Reading a nanobody interface on ribosomal protein uL23

The binder covers a largely hydrophobic patch of large ribosomal subunit protein uL23 from Planctomycetota, where the target's N-terminal segment, the end of a helix and the C-terminal tail come together. All structures and outcomes here are model predictions, and experiments might show something different.

Target sequence: MTNLDRFYSIIRKPVLSEKATYDTGGRNAYHFRVPVDANKVEIKRAVEKLFNVKVTKVNTLTKRAKPVRRGWVSGTSQAWKRAMVTIAQGQTIEIL

Starting nanobody (VHH): EVQLVESGGGLVQAGGSLRLSCVASGIDIEDYPLAWYRQPPGNERDWVATILYSAINRADSVKGRFTVSRDNAKNTLYLQMNSLEPEDTATYYCWDFYNDIWGQGTLVTVSS

In silico complex, binder last:
């Protein structure tokens, strides 16, 4: 049952950056924050259901928790994963 | 206690327009992936459109005719439906993907 709660919360905020913009225009790929322990299959299924697209490729980059730059090192809330999700040719997600 | 309430449905002639509203409570709609689905009479729910922050996707069958938008101050999601066809006849629902919460639906009937 926890898998259903996890499924609904896998796809987080879109990542908007110069690189994300280039990827959208050049690769039909979209960037999202996801939980650090999300795997590519889970990410693919969540994006397909949320946006009703066919995902052809998922690339991930794990951003490990960093020590807090204010001088404490036990920050655990900063771990996250960046997913680059490539969708089928002919499909798009509009970025406003 | 998240709640979604749809409104704006009705009877319209083919070629006409309607704007549906989905008023949310218990969430700030800016931060949540929200979707429009529709259920034609006697059929399963079909996806219409999704919005998450600045990312939007719409079904091919409604591209160019339907526009999704939101008003964060009113916590309301909109579906502007133009050039309506009889095939658009359905009960329209909004859906909160994160909480898996549906509204009650609003009926749209498009006559020939």
């Amino acid at each position: 049952m926890t898998n259903l709660d996890r499924f609904y919360s896998i796809i987080r905020k879109p990542v908007l950056s110069e690189k994300a913009t280039y990827d959208t225009g050049g690769r039909n790929a979209y960037h999202f924050r996801v939980p650090v322990d999300a795997n590519k299959v889970e990410i693919k299924r969540a994006v397909e259901k949320l946006f009703n697209v066919k995902v052809t490729k998922v690339n991930t980059l794990t951003k490990r928790a960093k020590p807090v730059r204010r001088g404490w090192v036990s920050g655990t809330s900063q771990a996250w994963k960046r997913a680059m999700v490539t969708i089928a040719q002919g499909q798009t997600i509009e970025i406003l | 206690e998240v709640q979604l309430v749809e409104s704006g449905g009705g009877l319209v002639q083919a070629g006409g327009s309607l704007r549906l509203s989905c008023v949310a409570s218990g969430i700030d709609i800016e931060d949540y992936p929200l979707a429009w689905y529709r259920q034609p009479p006697g059929n399963e729910r079909d996806w219409v459109a999704t919005i998450l922050y600045s990312a939007i996707n719409r079904a091919d069958s409604v591209k160019g005719r339907f526009t999704v938008s939101r008003d964060n101050a009113k916590n309301t999601l909109y579906l502007q439906m133009n050039s309506l066809e009889p095939e658009d006849t359905a009960t329209y629902y909004c859906w909160d993907f994160y909480n898996d919460i549906w509204g009650q639906g609003t009926l749209v009937t498009v006559s020939s």

Residues are numbered sequentially along each chain, without an antibody numbering scheme. At the start, the binder's CDR2 loop lies against target P14, F51 and the tail around E94, while CDR3 meets target Y8, I11, K49 and L50. Each variant is made from the reference, the best design so far, and compared with it. Mutations always refer to the binder.

1. Is the binder predicted to be weaker or stronger with A55P + I56R? Weaker. In the reference, A55 touches target F51, while I56 rests against target L96 and shares a backbone hydrogen bond with target E94. The variant has no reliable placement on the target. Proline may distort this stretch, or arginine may suit the nonpolar contact poorly.

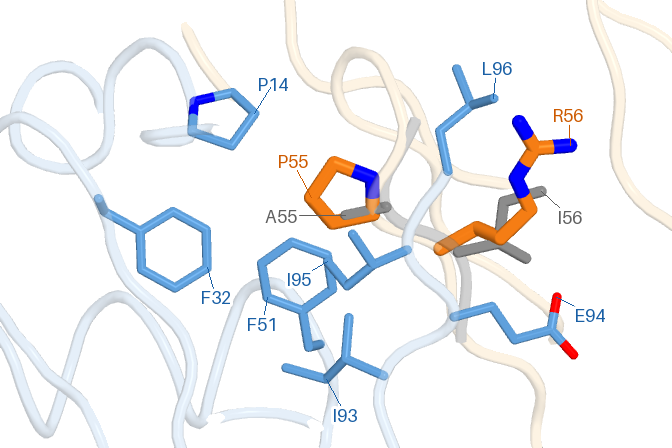
A55P + I56R near target F51, E94 and L96, with old side chains in gray, new ones in orange and target residues in blue. Dashes in these pictures mark polar contacts in a single prediction; some don't hold up in repeat predictions, and the text doesn't count them.

2. How does the L52G + S54P variant bind compared with the reference? It is predicted to bind more weakly. L52 lies against target P14 and F51, and S54 forms a backbone hydrogen bond with target L96. The variant's position is uncertain, but either mutation could matter: glycine removes a hydrophobic side chain, and proline lacks a backbone NH.

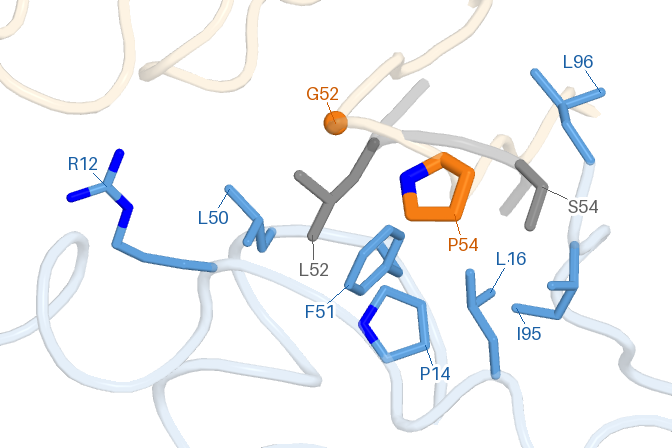
L52G + S54P beside target P14, F51 and L96.

3. Would the binder bind better or worse after A55N + D100M? Worse, the prediction says. A55 contacts target F51 and D100 contacts target Y8. With no trustworthy model of the new complex, the cause is unclear, though polar asparagine may be a poor neighbor for the target's phenyl ring.

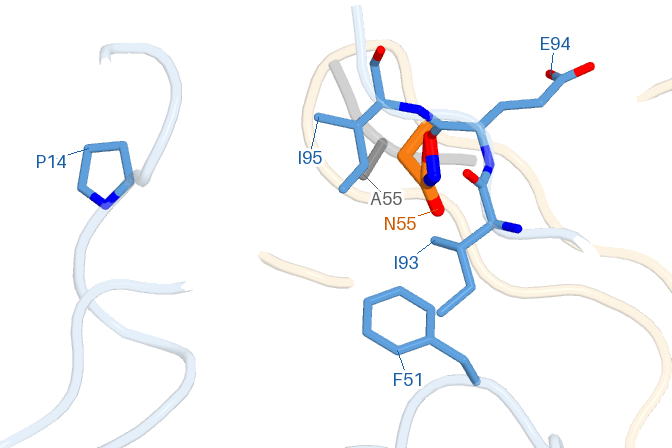
A55N near target P14, F51 and I93.

4. Is T50W + L52F an improvement over the reference? No, it is a predicted step backward. Binder T50 hydrogen-bonds to the backbone of target L50 and touches target L50 and F51, and binder L52 also meets target F51. The variant cannot be placed with confidence. Tryptophan may be too bulky to stand in for threonine, although the pair does not isolate it.

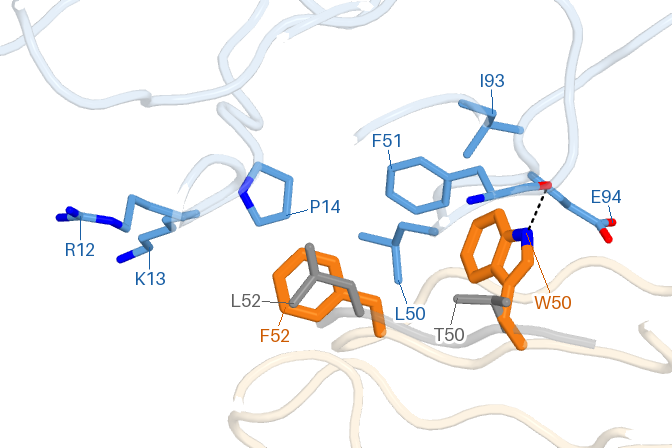
T50W + L52F beside target P14, L50 and F51.

5. Does Y53I + S54Y make a weaker or a stronger binder? A weaker one, as modelled. The ring of Y53 covers target K13 and P14, and the small S54 sits against target L96. The mutations remove a ring from one site and add one next door. No dependable binding geometry emerges to show which matters.

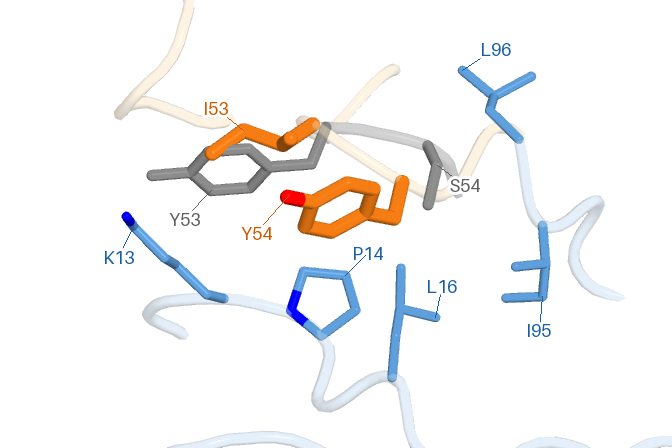
Y53I + S54Y near target K13, P14 and L96.

6. How does N57L + W95Y compare with the reference? It is expected to bind more weakly. N57 hydrogen-bonds to the backbone of target F51, and W95 leans on target Y8 and K49. The new contacts are unresolved, but leucine has no hydrogen-bonding side chain and tyrosine offers less surface than tryptophan.

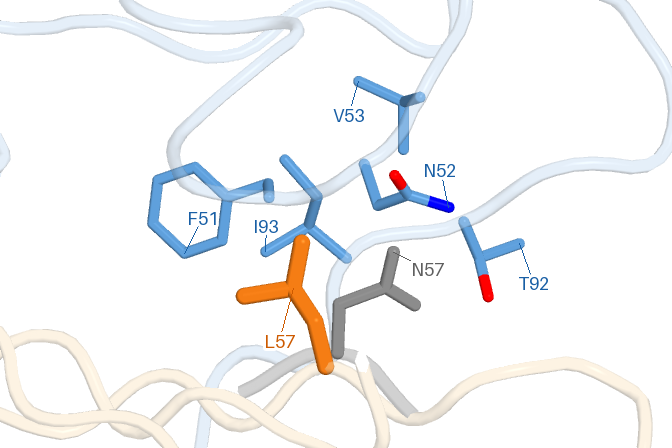
N57L near target F51 and N52, with the variant laid onto the earlier design's pose.

7. Is binding better or worse after P33L + D100L? Worse, by prediction. P33 in CDR1 touches target L50, and D100 touches target Y8. Leucine seems a reasonable partner for both, yet the variant finds no convincing position, and the contacts do not explain why. The starting design is still the reference.

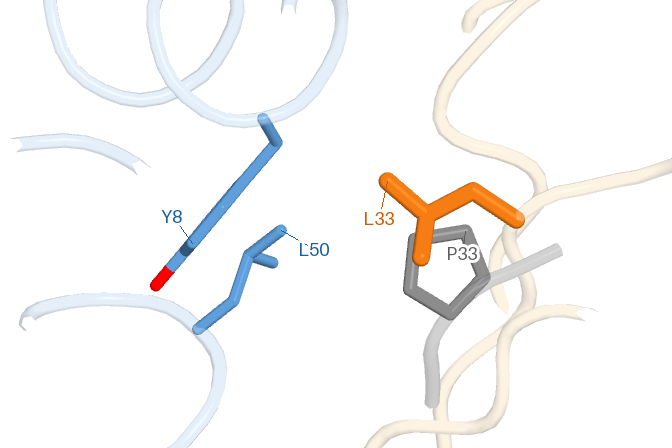
P33L near target Y8 and L50.

8. Does L52F + I56L improve on the reference? Yes, the predicted improvement is large. F52 keeps leucine's contacts with target P14 and F51 and extends to target R12 and K13. L56 retains the backbone bond to target E94 and the contact with target L96, and now also rests against that glutamate. Broader coverage plausibly outweighs small losses at binder N57 and Y98, though the credit cannot be divided. Since L52F is also in variant 4, suspicion there shifts toward T50W. This variant becomes the reference.

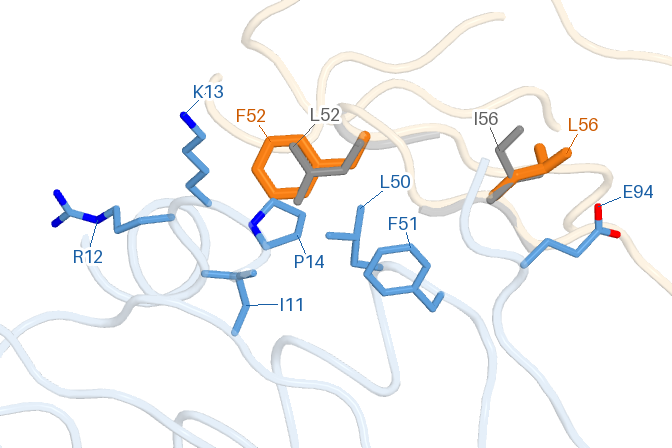
L52F + I56L among target R12, K13, P14, F51 and E94.

9. Weaker or stronger: the binder with F97W + Y98N? Much weaker, in the prediction. W97 keeps phenylalanine's contacts with target F7, Y8, K49 and L50 and adds a hydrogen bond to the target Y8 backbone. However, Y98 bonds to the backbone of target I11 and R12, whereas N98 only grazes target Y8. Binder W95 also loses target K49. Asparagine may be too short to reach the backbone site.

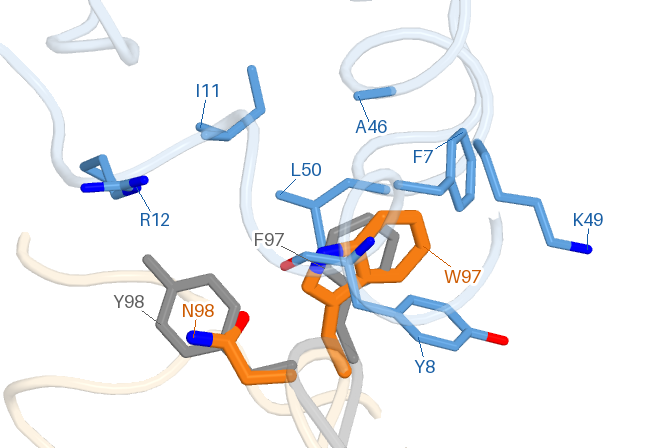
F97W + Y98N near target F7, Y8, I11, R12 and L50.

10. How does the T50L + F52S variant bind relative to the reference? Far more weakly, the model suggests. Leucine cannot make threonine's side-chain hydrogen bond to the target L50 backbone, and serine cannot span target R12, K13, P14 and F51 as F52 does. Either could matter, as the variant has no reliable placement.

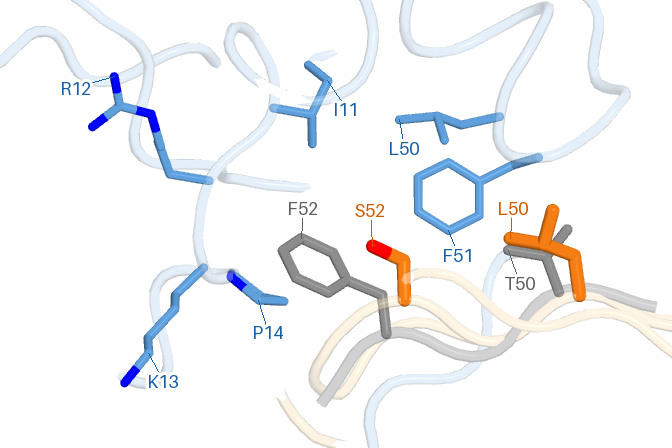
T50L + F52S beside target R12, K13, P14, L50 and F51.

11. Would the binder hold the target better or worse with Y53I + F97E? Much worse, as computed. Y53 covers target K13 and P14, while F97 nestles among target F7, Y8, K49 and L50. The new complex is too uncertain to read. Both rings are gone, and putting glutamate into mostly nonpolar surroundings is probably costly.

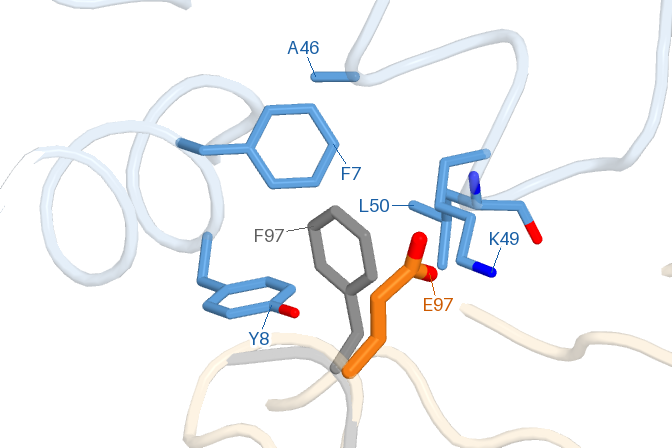
F97E near target F7, Y8, K49 and L50, with the variant laid onto the earlier design's pose.

12. Is Y98R an improvement over the reference? Yes, a predicted improvement. Arginine keeps the hydrogen bonds to the backbone of target I11 and R12, while giving up tyrosine's close contact with target I11. Binder F52 also gains target L50. Arginine's long reach and charged hydrogen-bond donors may suit backbone carbonyls better than a hydroxyl does. This single mutation is carried into the new reference.

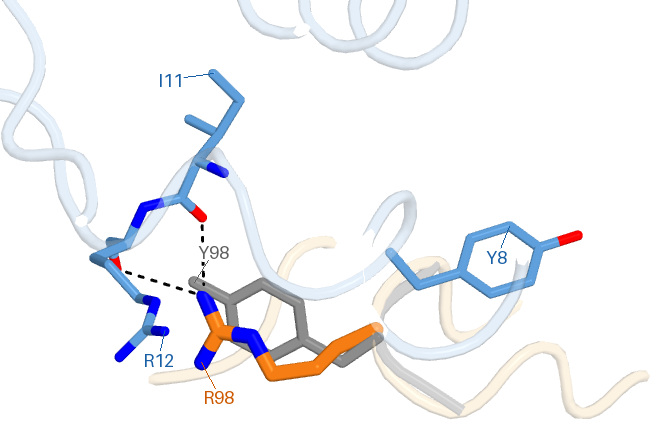
Y98R beside target Y8, I11 and R12.

13. Is the binder weaker or stronger with I51L + R98Y? Weaker, the model predicts. Binder position 51 only brushes target L96, whether it is isoleucine or leucine. Y98 keeps the backbone bonds and regains its contact with target I11, while binder F52 loses target L50. This mirrors variant 12, so the return to tyrosine could be explanation enough.

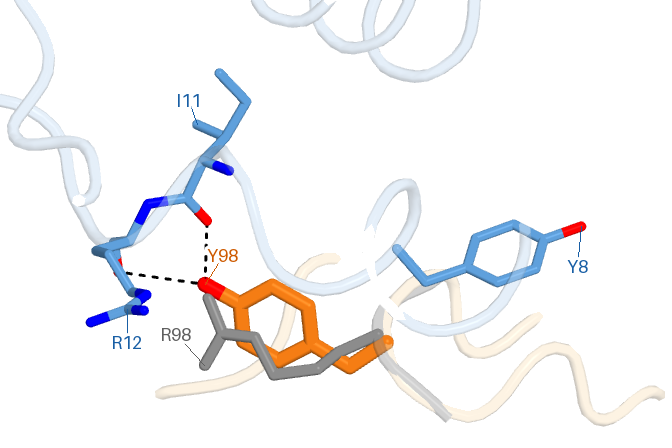
R98Y beside target Y8, I11 and R12.

14. How does R98K + D100N bind compared with the reference? It is predicted to bind more weakly. K98 loses arginine's bonds to the backbone of target I11 and R12 and hardly reaches target Y8. N100, like D100 in the reference, touches and hydrogen-bonds to target Y8. The contacts therefore point to lysine, suggesting that positive charge alone is not enough at binder position 98.

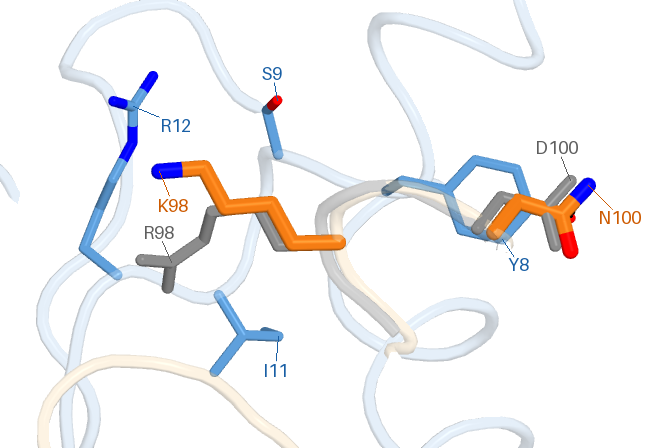
R98K + D100N near target Y8, I11 and R12.

15. Would the binder fare better or worse after F52Y + R98Y? Far worse, by prediction. Y52 gains a hydrogen bond to the target K13 backbone but loses target L50 and F51. Y98 lies against target Y8 and S9, keeping the bond to target I11 but not to R12. The drop exceeds that of variant 13, which suggests that the added hydroxyl at position 52 draws the ring away from useful hydrophobic contacts.

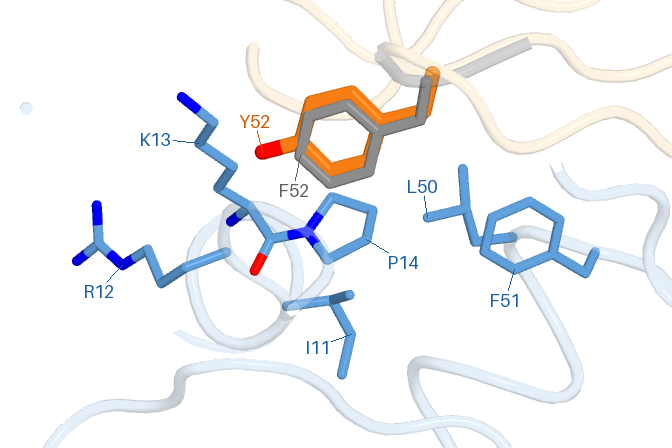
F52Y among target K13, P14, L50 and F51.

16. Is R58F + R98I an improvement over the reference? No, it is a large predicted step backward. R58 forms a salt bridge with target E94, which F58 scarcely touches. I98 makes only glancing contact with target Y8 and I11, without the backbone bonds. Binder F52 also loses target L50, and D100 loses its bond to target Y8. Nonpolar side chains seem unable to replace these polar links.

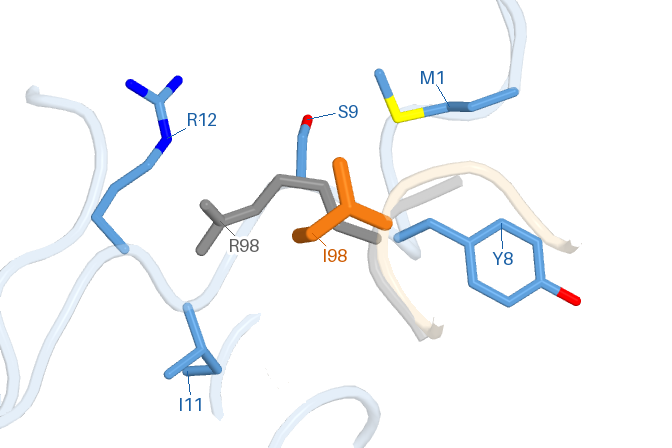
R98I near target Y8, I11 and R12.

17. Does L56T + F97R give a weaker or a stronger binder? A much weaker one, as modelled. T56 keeps the backbone bond to target E94 and adds another hydrogen bond to it, but loses target L96. R97 bonds to target Y8 and the K49 backbone, yet loses target F7. Binder Y53 picks up target R12, while F52 loses target K13, P14 and L50. The new hydrogen bonds apparently do not repay the lost hydrophobic contact.

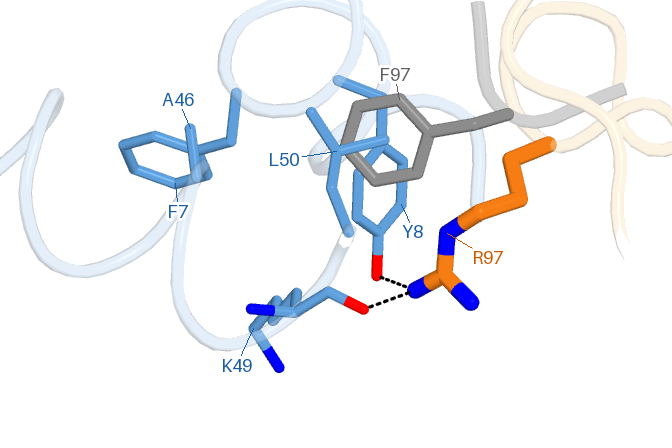
F97R among target F7, Y8, K49 and L50.

18. How does the A55L + D100N variant bind compared with the reference? It is predicted to bind more tightly. A55 touches only target F51, whereas L55 reaches into the hydrophobic cluster of target P14, F32, F51 and I93. N100 stays against target Y8 without the hydrogen bond, and binder F52 gives up target I11 and L50. Filling the cluster is the likeliest source of the gain, though neither mutation is tested alone. Both are carried forward.

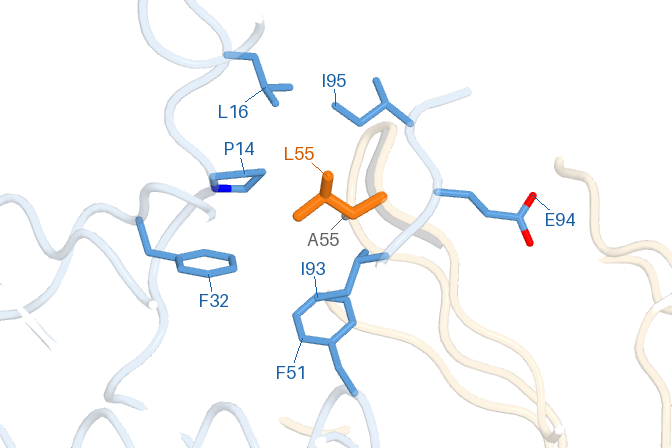
A55L among target P14, F32, F51 and I93.

The best design overall is variant 18, which carries L52F + A55L + I56L + Y98R + D100N. It is predicted to bind far better than the starting nanobody, and its interface is modelled with confidence.

Final sequence: EVQLVESGGGLVQAGGSLRLSCVASGIDIEDYPLAWYRQPPGNERDWVATIFYSLLNRADSVKGRFTVSRDNAKNTLYLQMNSLEPEDTATYYCWDFRNNIWGQGTLVTVSS

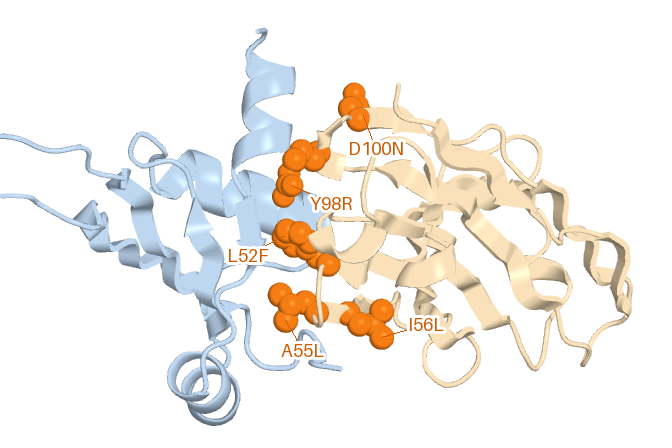
The final complex, with the target in pale blue, the binder in pale orange and the side chains that differ from the start as orange spheres.

What does this target want from a binder? The predictions favor hydrophobic cover around target P14 and F51, from phenylalanine at binder position 52 and leucine at 55, with leucine at 56 against the tail. They favor keeping binder F97 among target F7, Y8, K49 and L50. Around these contacts, they favor specific polar links: binder R98 to the backbone of target I11 and R12, R58 to target E94, T50 and N57 to the backbone of target L50 and F51, and the main chain at 54 and 56 to the target's tail. Binder P33, W47, Y53 and W95 are also retained, and position 100 accepts aspartate or asparagine.

The predictions disfavor variants with proline at binder 54 or 55, larger residues at 50, small or hydroxyl-bearing residues at 52, a charge at 97, or lysine, asparagine or isoleucine at 98. These warnings come from paired mutations, so they are inferences. Overall, the predictions favor filling the hydrophobic patch while preserving the backbone bonds, and disfavor trading that cover for extra hydrogen bonds.